Target: UPF0301 protein PSHAa2600 from Pseudoalteromonas translucida.

Target sequence: MQSLENHFLIAMPSMQDPFFKRAVTYICEHNEDGAMGLVINQPINITVGELLDKIEIDNDKTQQAAQVSVYAGGPVKTDRGFVLHSPKHGYSASQALSSDIMITTSKDVLASLTTAQAPEQFIITLGYSGWEQGQLEQELLDNSWLIIKADPKIIFDTPVEKRWEKAVSMLGFDISQLSPEAGHA

Starting binder sequence: PSPLLLLGAISIFQILIFVFIFGKGAEEAYRDFEEMLSKISDEKIKEILREFFKGMMKKLEEKGEDDKMVDHVIEAFQETFKEMFQ

Computed backbone of the complex, before any changes:
């Protein structure tokens, strides 16, 4: 079985689930038991600084890093935090997903985010998206998702409201032709 | 391309992704493709989708099989789509 780890799932325009409508999901794990991913384009009304205060981690509110939004990564375990970041080593629960993208779940990354020791680029998500055995693969056959290899520029360098359209454009077509009612109704 | 052609091309893409995630053979790919075609009544659209499927399969055969087949399918889709629809 080949893995979709380090790929984007891009919600098709026909996606009706309110949480996943126009979502771009980064797949962090995919194996025979299921998959785990983080939605990267759904900000929530909590800043990084506010999150760090809530979990009692010292932070510098004057830093840009403290002022950016936290994201909803998915509906499962919304009290669990995940940090996607550019390469930086030394964190206790850290894994490289590609040469340009790491995921860290330990608190030590959080303590670094408003300091000189921060990764150059990061986003924080709360919660994750989960797929049971065979579920993701069936959803692909049902045309729920497009697939593309992940591009760190979409995670770190693309305005949130443009991430979905930019991810689709990597496949080489204009998704507007698939708008609801364009060709089927 | 028309919305129906684009959706058909995407369905071909998804069939091939599924096949290589599970290590299934080309026989399953052809079977699933023919089933998808059976739901389309426009013969001109069906012929274009056959050409698209054959184009993708040729590119995948040229790559050989390895542990990066998902990425090869993505690349084959990008190339075939550009060749046929741009």
């Amino acid at each position: 079985m080949q893995s979709l780890e380090n790929h984007f799932l891009i919600a098709m325009p026909s996606m009706q689930d309110p949480f996943f409508k126009r979502a771009v999901t980064y797949i962090c794990e995919h194996n025979e038991d299921g998959a785990m991913g983080l939605v990267i384009n759904q900000p929530i009304n909590i800043t990084v600084g506010e999150l760090l205060d809530k979990i009692e981690i010292d932070n510098d509110k004057t830093q840009q890093a403290a002022q950016v939004s936290v994201y909803a990564g998915g509906p499962v375990k919304t009290d669990r935090g995940f940090v996607l970041h550019s390469p930086k080593h030394g964190y206790s629960a850290s894994q490289a997903l590609s040469s340009d993208i790491m995921i860290t779940t330990s608190k030590d990354v959080l303590a670094s985010l408003t300091t000189a020791q921060a990764p150059e680029q990061f986003i924080i998500t709360l919660g994750y998206s989960g797929w049971e055995q065979g579920q993701l693969e069936q959803e692909l056959l049902d045309n729920s998702w497009l697939i593309i290899k992940a591009d760190p520029k979409i995670i770190f360098d693309t305005p949130v409201e443009k991430r979905w359209e930019k991810a689709v454009s990597m496949l080489g077509f204009d998704i507007s032709q698939l708008s609801p009612e364009a060709g089927h109704a | 391309p028309s919305p129906l052609l684009l959706l058909g091309a995407i369905s071909i893409f998804q069939i091939l992704i599924f096949v290589f995630i599970f290590g299934k053979g080309a026989e399953e790919a052809y079977r699933d493709f023919e089933e998808m075609l059976s739901k389309i009544s426009d013969e001109k659209i069906k012929e274009i989708l056959r050409e698209f499927f054959k184009g993708m399969m040729k590119k995948l055969e040229e790559k050989g099989e390895d542990d990066k087949m998902v990425d090869h399918v993505i690349e084959a889709f990008q190339e075939t789509f550009k060749e046929m629809f741009q």

Nothing here is measured in a laboratory; all structures and effects on binding are computed predictions.

## Design 1

Does the binder bind the target better with I15Y+I21W?

Result: No, predicted binding is worse, so the starting binder remains the incumbent. In binder helix 1, Ile21 rests against target Met1 and Leu4. Tryptophan also reaches target His30, Leu136, Glu137 and Leu140, but binder Asp71 loses its salt bridge to target Lys149, suggesting that the bulky ring shifts the binder. Position 15 makes no lasting contact either way.

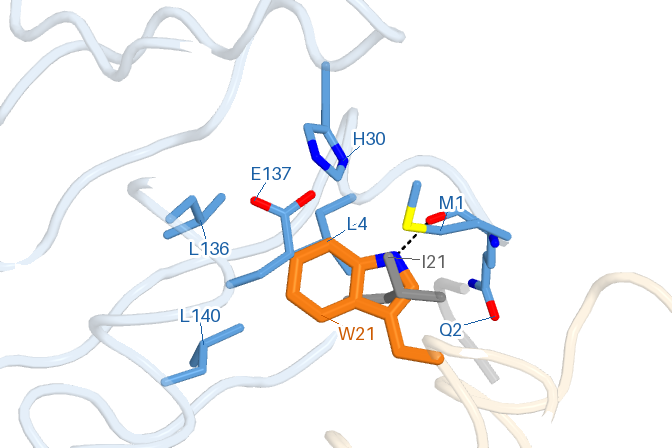
I21W near target Met1, Leu4 and His30, with the old side chain gray, the new one orange and target residues blue. Each close-up shows one of several predicted models, with close polar atoms joined by dashes; only those that persist from model to model count as bonds in the text.

## Design 2

Does Q14M sacrifice binding strength?

Result: No, modelled strength is preserved. Gln14, in binder helix 1, hydrogen-bonds to the backbone of target Trp145. Methionine exchanges that bond for a nonpolar contact with target Leu140, apparently an even trade. The incumbent stays.

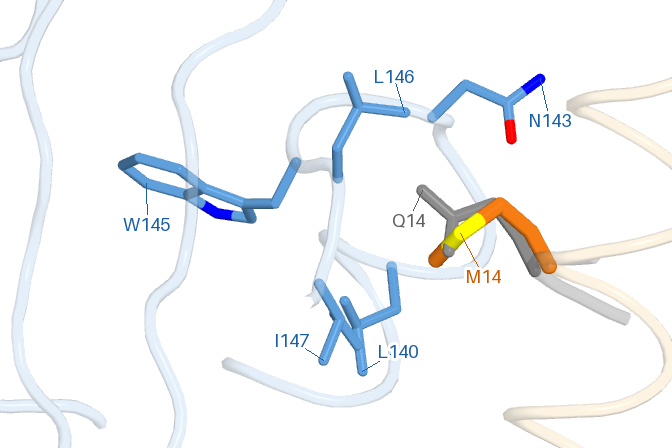
Q14M beside target Leu140, Asn143 and Trp145.

## Design 3

Does I21F+F77I cost us anything in binding to the target?

Result: Yes, a great deal of predicted binding is lost. Binder Phe21 adds contacts with target His30 and Glu137. In helix 4, binder Phe77 spans target Leu171 and Phe173, whereas isoleucine reaches only Phe173. Crowding at one site, thinner packing at the other, or both could be responsible, and neither change is kept.

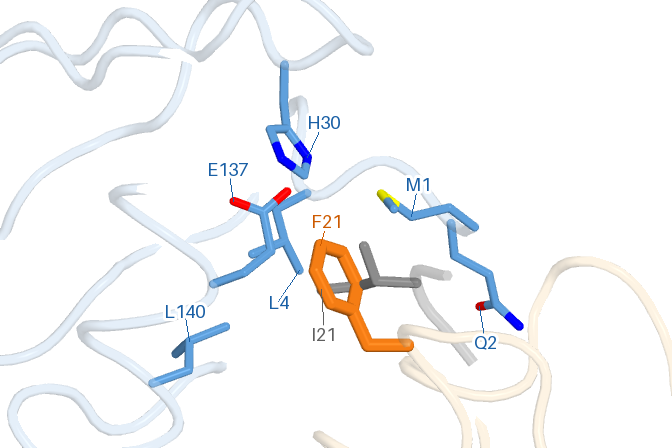
I21F among target Met1, Leu4, His30 and Glu137.

## Design 4

Does the binder bind better with S11Y+V70F?

Result: No, it is predicted to bind far worse, and the pair is dropped. In the incumbent, Ser11 grazes target Asn143, and Val70 in helix 4 sits against target Leu4. The variant cannot be placed reliably on the target, so its contacts are unknown. One or both rings may be too large to fit.

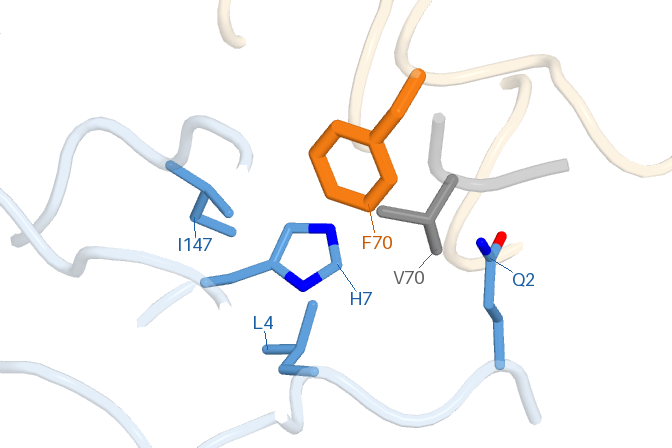
V70F with target Gln2, Leu4, His7 and Ile147.

## Design 5

Does F22K sacrifice binding strength?

Result: No, computed strength improves, making this the incumbent. Binder position 22, in helix 1, lies against target Glu137 before and after. A positively charged lysine plausibly suits that acidic neighbour better than an oily ring does, although no salt bridge appears.

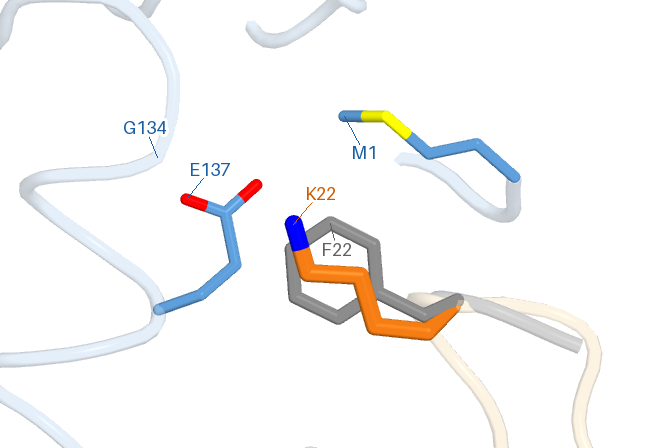
F22K near target Met1, Gly134 and Glu137.

## Design 6

Does F20V+F81Y cost us anything in binding?

Result: No, it gains predicted binding, and both changes carry forward. In helix 4, binder Tyr81 keeps the ring's contact with target Phe173, also meets Gly172, and hydrogen-bonds to target Gln177. Binder position 20 only brushes the target's N-terminus with either residue. The added hydroxyl is a likely contributor, but the two changes are not tested separately.

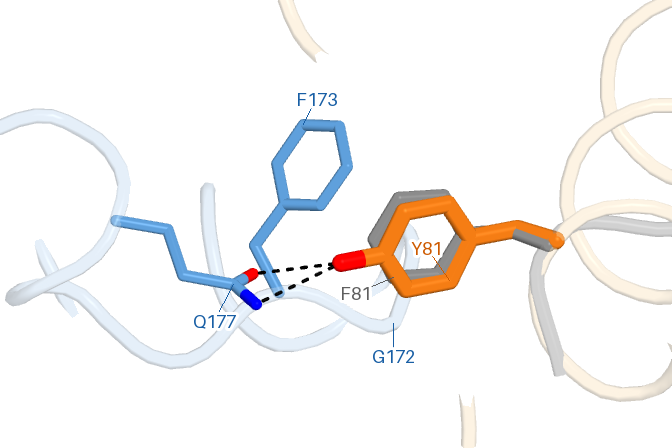
F81Y beside target Gly172, Phe173 and Gln177.

## Design 7

Does the binder bind the target better with D71L?

Result: No, modelled binding is far worse. Asp71, in binder helix 4, forms a hydrogen bond with target His7 and a salt bridge with target Lys149. Leucine can make neither, and binder Ile74 also loses touch with target Ile147. This single change points to the aspartate as a polar anchor, and the incumbent retains it.

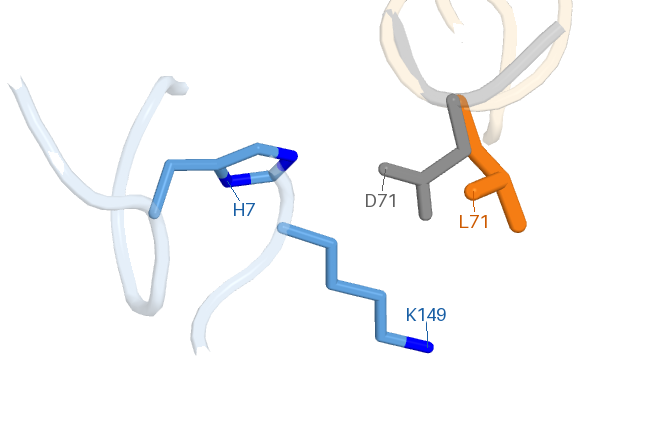
D71L with target His7 and Lys149.

## Design 8

Does V20E+D66N sacrifice binding strength?

Result: No, strength is expected to stay about the same. Binder loop residue 66 bonds to target Gln2 through its backbone, which asparagine supplies just as aspartate does. Binder Glu20, like valine, only skims that glutamine. The incumbent is unchanged.

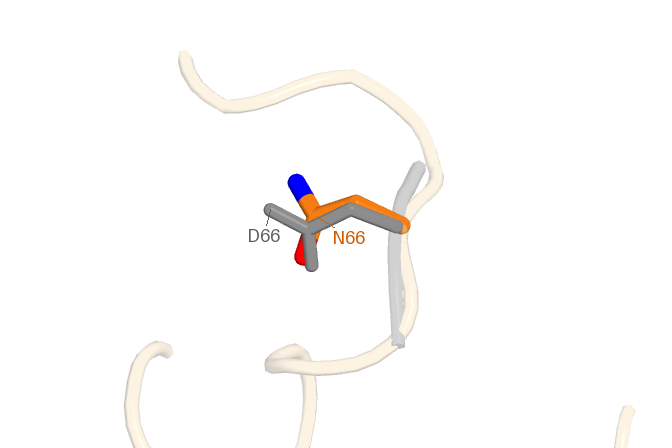
D66N, with no target residue near enough to draw.

## Design 9

Does Q14N+I21V cost us anything in binding to the target?

Result: No, predicted binding improves, and this becomes the incumbent. Binder Asn14 keeps the hydrogen bond to the backbone of target Trp145 and adds bonds to the target's Leu140 backbone and Asn143. The shorter amide seems well placed among these partners. Binder Val21 lies against target Met1 and Leu4, giving up isoleucine's contacts with His30 and Glu137 while retaining the backbone bond to target Gln2. Either change, or both, may supply the gain.

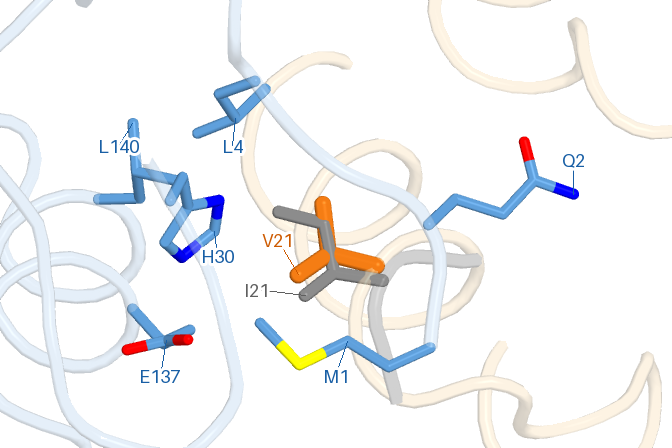
I21V among target Met1, Gln2, Leu4, His30 and Glu137.

## Design 10

Does the binder bind better with V21F+Y81F?

Result: No, computed binding is far worse, so the incumbent stands. Binder Phe21 extends to target His30, Glu137 and Leu140 but loses the backbone bond to Gln2, while binder Lys22 parts from target Glu137. Without a hydroxyl, binder Phe81 no longer bonds to target Gln177. Both changes may hurt, and touching more target residues need not mean a better fit.

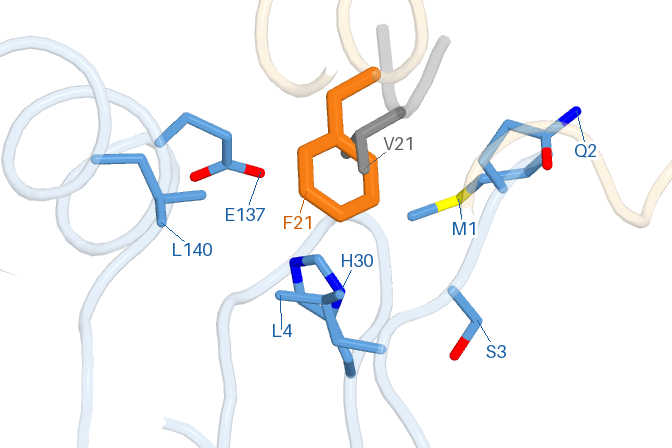
V21F near target Gln2, Leu4, His30, Glu137 and Leu140.

## Design 11

Does V21H+K39M sacrifice binding strength?

Result: Yes, predicted strength is sacrificed, and the pair is set aside. Binder His21 gains a hydrogen bond to target Glu137 but gives up valine's packing against target Leu4. Elsewhere, binder Tyr81 loses its bond to target Gln177. Position 39, in binder helix 2, has no stable target contact, so the larger, polar residue at 21 is the likelier cause.

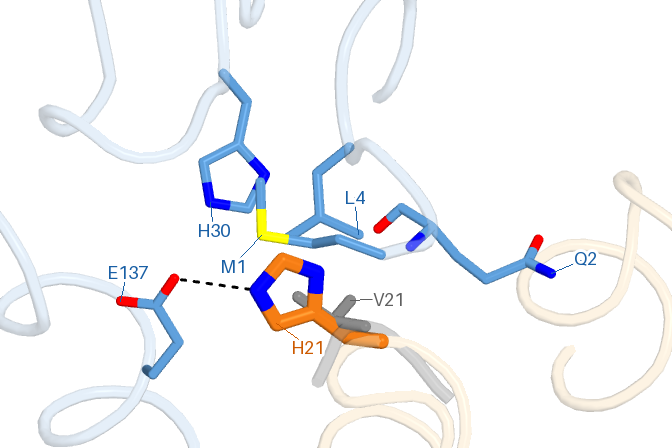
V21H with target Met1, Gln2, Leu4, His30 and Glu137.

## Design 12

Does F18I+D67N cost us anything in binding?

Result: No cost; modelled binding holds. In helix 1, binder Ile18 covers target Glu137 and Leu141 as phenylalanine does, and adds Leu140, so an aromatic ring seems optional here. Binder loop residue 67 stays at the fringe of target Gln2. The incumbent stays.

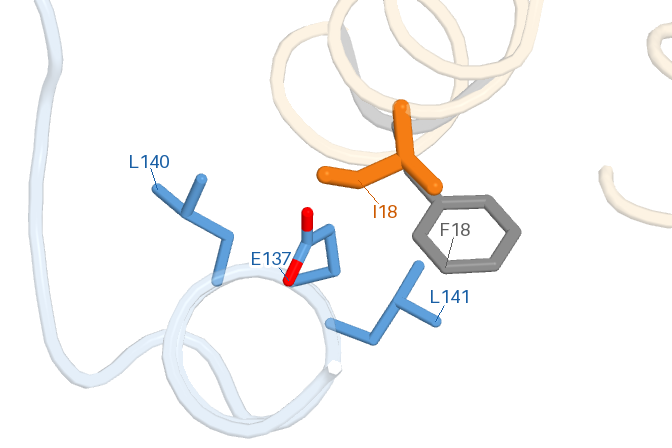
F18I beside target Glu137, Leu140 and Leu141.

## Design 13

Does the binder bind the target better with I15Q+V20L?

Result: No, predicted binding is slightly worse, and neither change is kept. Binder Leu20 presses closer to target Gln2 than valine does and forms a backbone bond with it, while binder Val21 loses its own. That shift may explain the small decline, since binder position 15 hardly meets target Leu141 in either form.

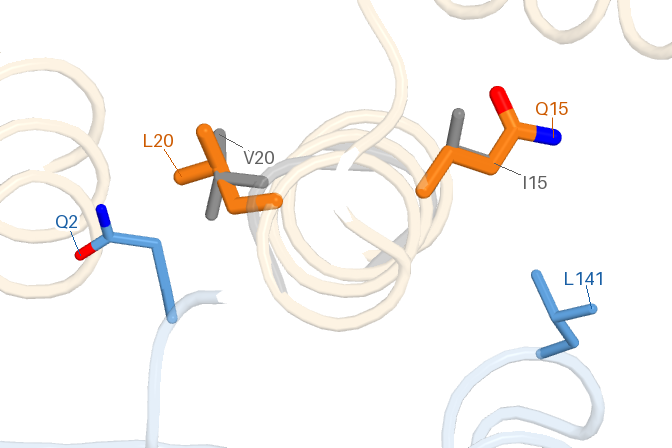
V20L and I15Q with target Gln2 and Leu141.

## Design 14

Does P3E+K22R sacrifice binding strength?

Result: No, computed strength is preserved. Early in helix 1, binder Pro3 only grazes target Gln177, whereas glutamate contacts target Leu178 and hydrogen-bonds to Ser179. Binder Arg22 keeps a positive charge against target Glu137. The contacts do not explain why the added bonds bring no gain, and the incumbent remains.

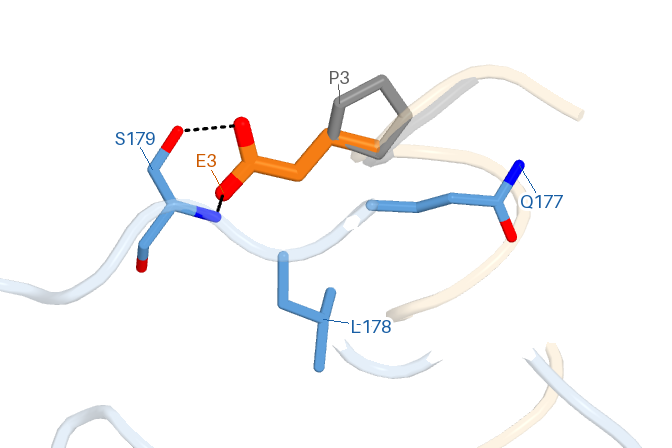
P3E near target Gln177, Leu178 and Ser179.

## Design 15

Does I10F+D66S cost us anything in binding to the target?

Result: Yes, binding is predicted to fall, and the incumbent stands. In helix 1, binder Phe10 keeps isoleucine's contacts with target Met12 and Leu146 and adds Phe173. However, binder Leu6 loses target Phe173 and Gln177, suggesting that the ring displaces a neighbour. Binder Ser66 preserves the backbone bond to target Gln2.

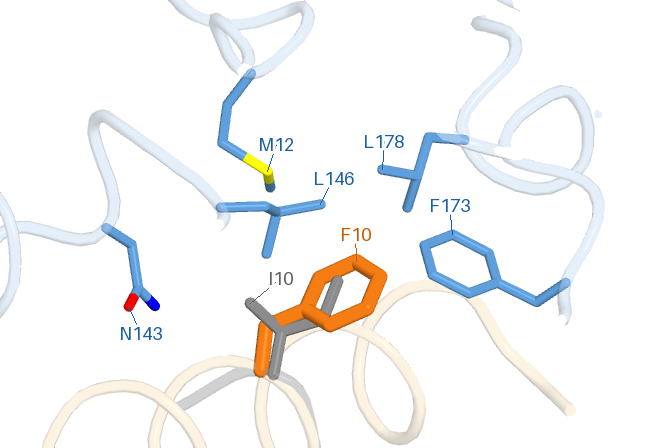
I10F among target Met12, Leu146 and Phe173.

## Design 16

Does the binder bind better with F18Y+Y30E?

Result: No, predicted binding is about the same. Binder Tyr18 meets target Glu137 and Leu141 just as phenylalanine does, and binder position 30, in helix 2, makes no lasting contact. Binder Tyr81 loses its bond to target Gln177 without evident penalty, a caution against crediting that bond too heavily. Neither change carries forward.

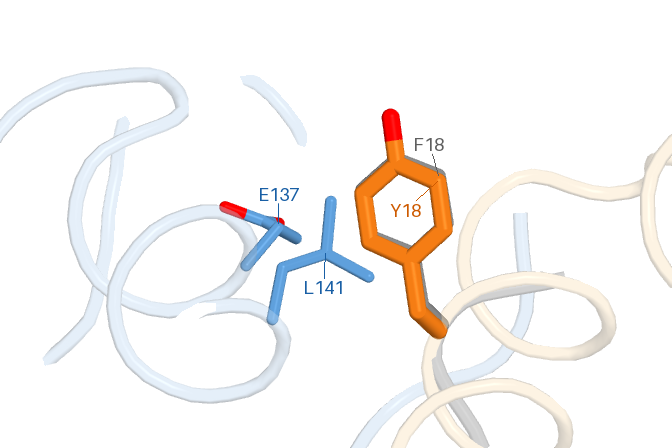
F18Y beside target Glu137 and Leu141.

## What this target wants

The best overall is Design 9, which carries Q14N+F20V+I21V+F22K+F81Y and is predicted to bind far better than the starting binder.

Its sequence: PSPLLLLGAISIFNILIFVVVKGKGAEEAYRDFEEMLSKISDEKIKEILREFFKGMMKKLEEKGEDDKMVDHVIEAFQETYKEMFQ

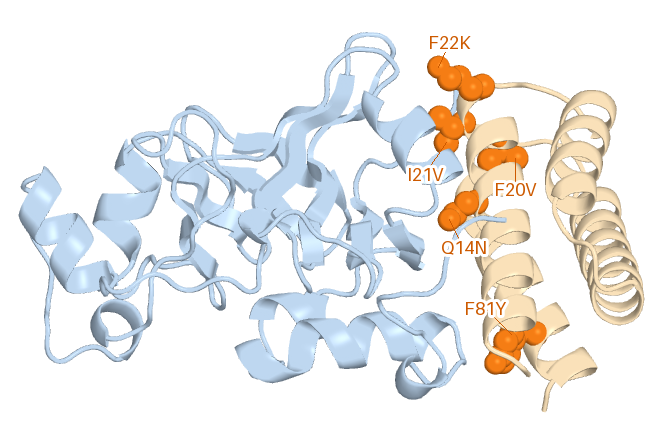
The final complex, with the target pale blue, the binder pale orange and side chains that differ from the start as orange spheres.

The predictions favor two binder helices that combine nonpolar packing with well-placed polar groups. On helix 1, Leu6, Ile10 and Phe13 cover hydrophobic target residues, including Met12, Leu146, Ile147 and Phe173. The favored combination has a short amide at 14 for target Asn143 and the nearby backbone, a compact valine at 21 against target Met1 and Leu4, and a positive charge at 22 beside target Glu137. Binder position 18 accepts phenylalanine, isoleucine or tyrosine.

On helix 4, the predictions favor Asp71 facing target His7 and Lys149, flanked by binder Val70 on target Leu4 and binder Ile74 on target Ile147 and Ile148. Binder Phe77, Gln78 and Tyr81 add ring packing and hydrogen bonds along the target stretch from Met170 to Gln177.

They argue against replacing binder Asp71 with a nonpolar residue and against rings at 21, where every such variant fares worse, though always alongside a second change. Bulky aromatics at 10, 11 or 70 and a smaller residue at 77 are also suspect, each on the evidence of one paired design.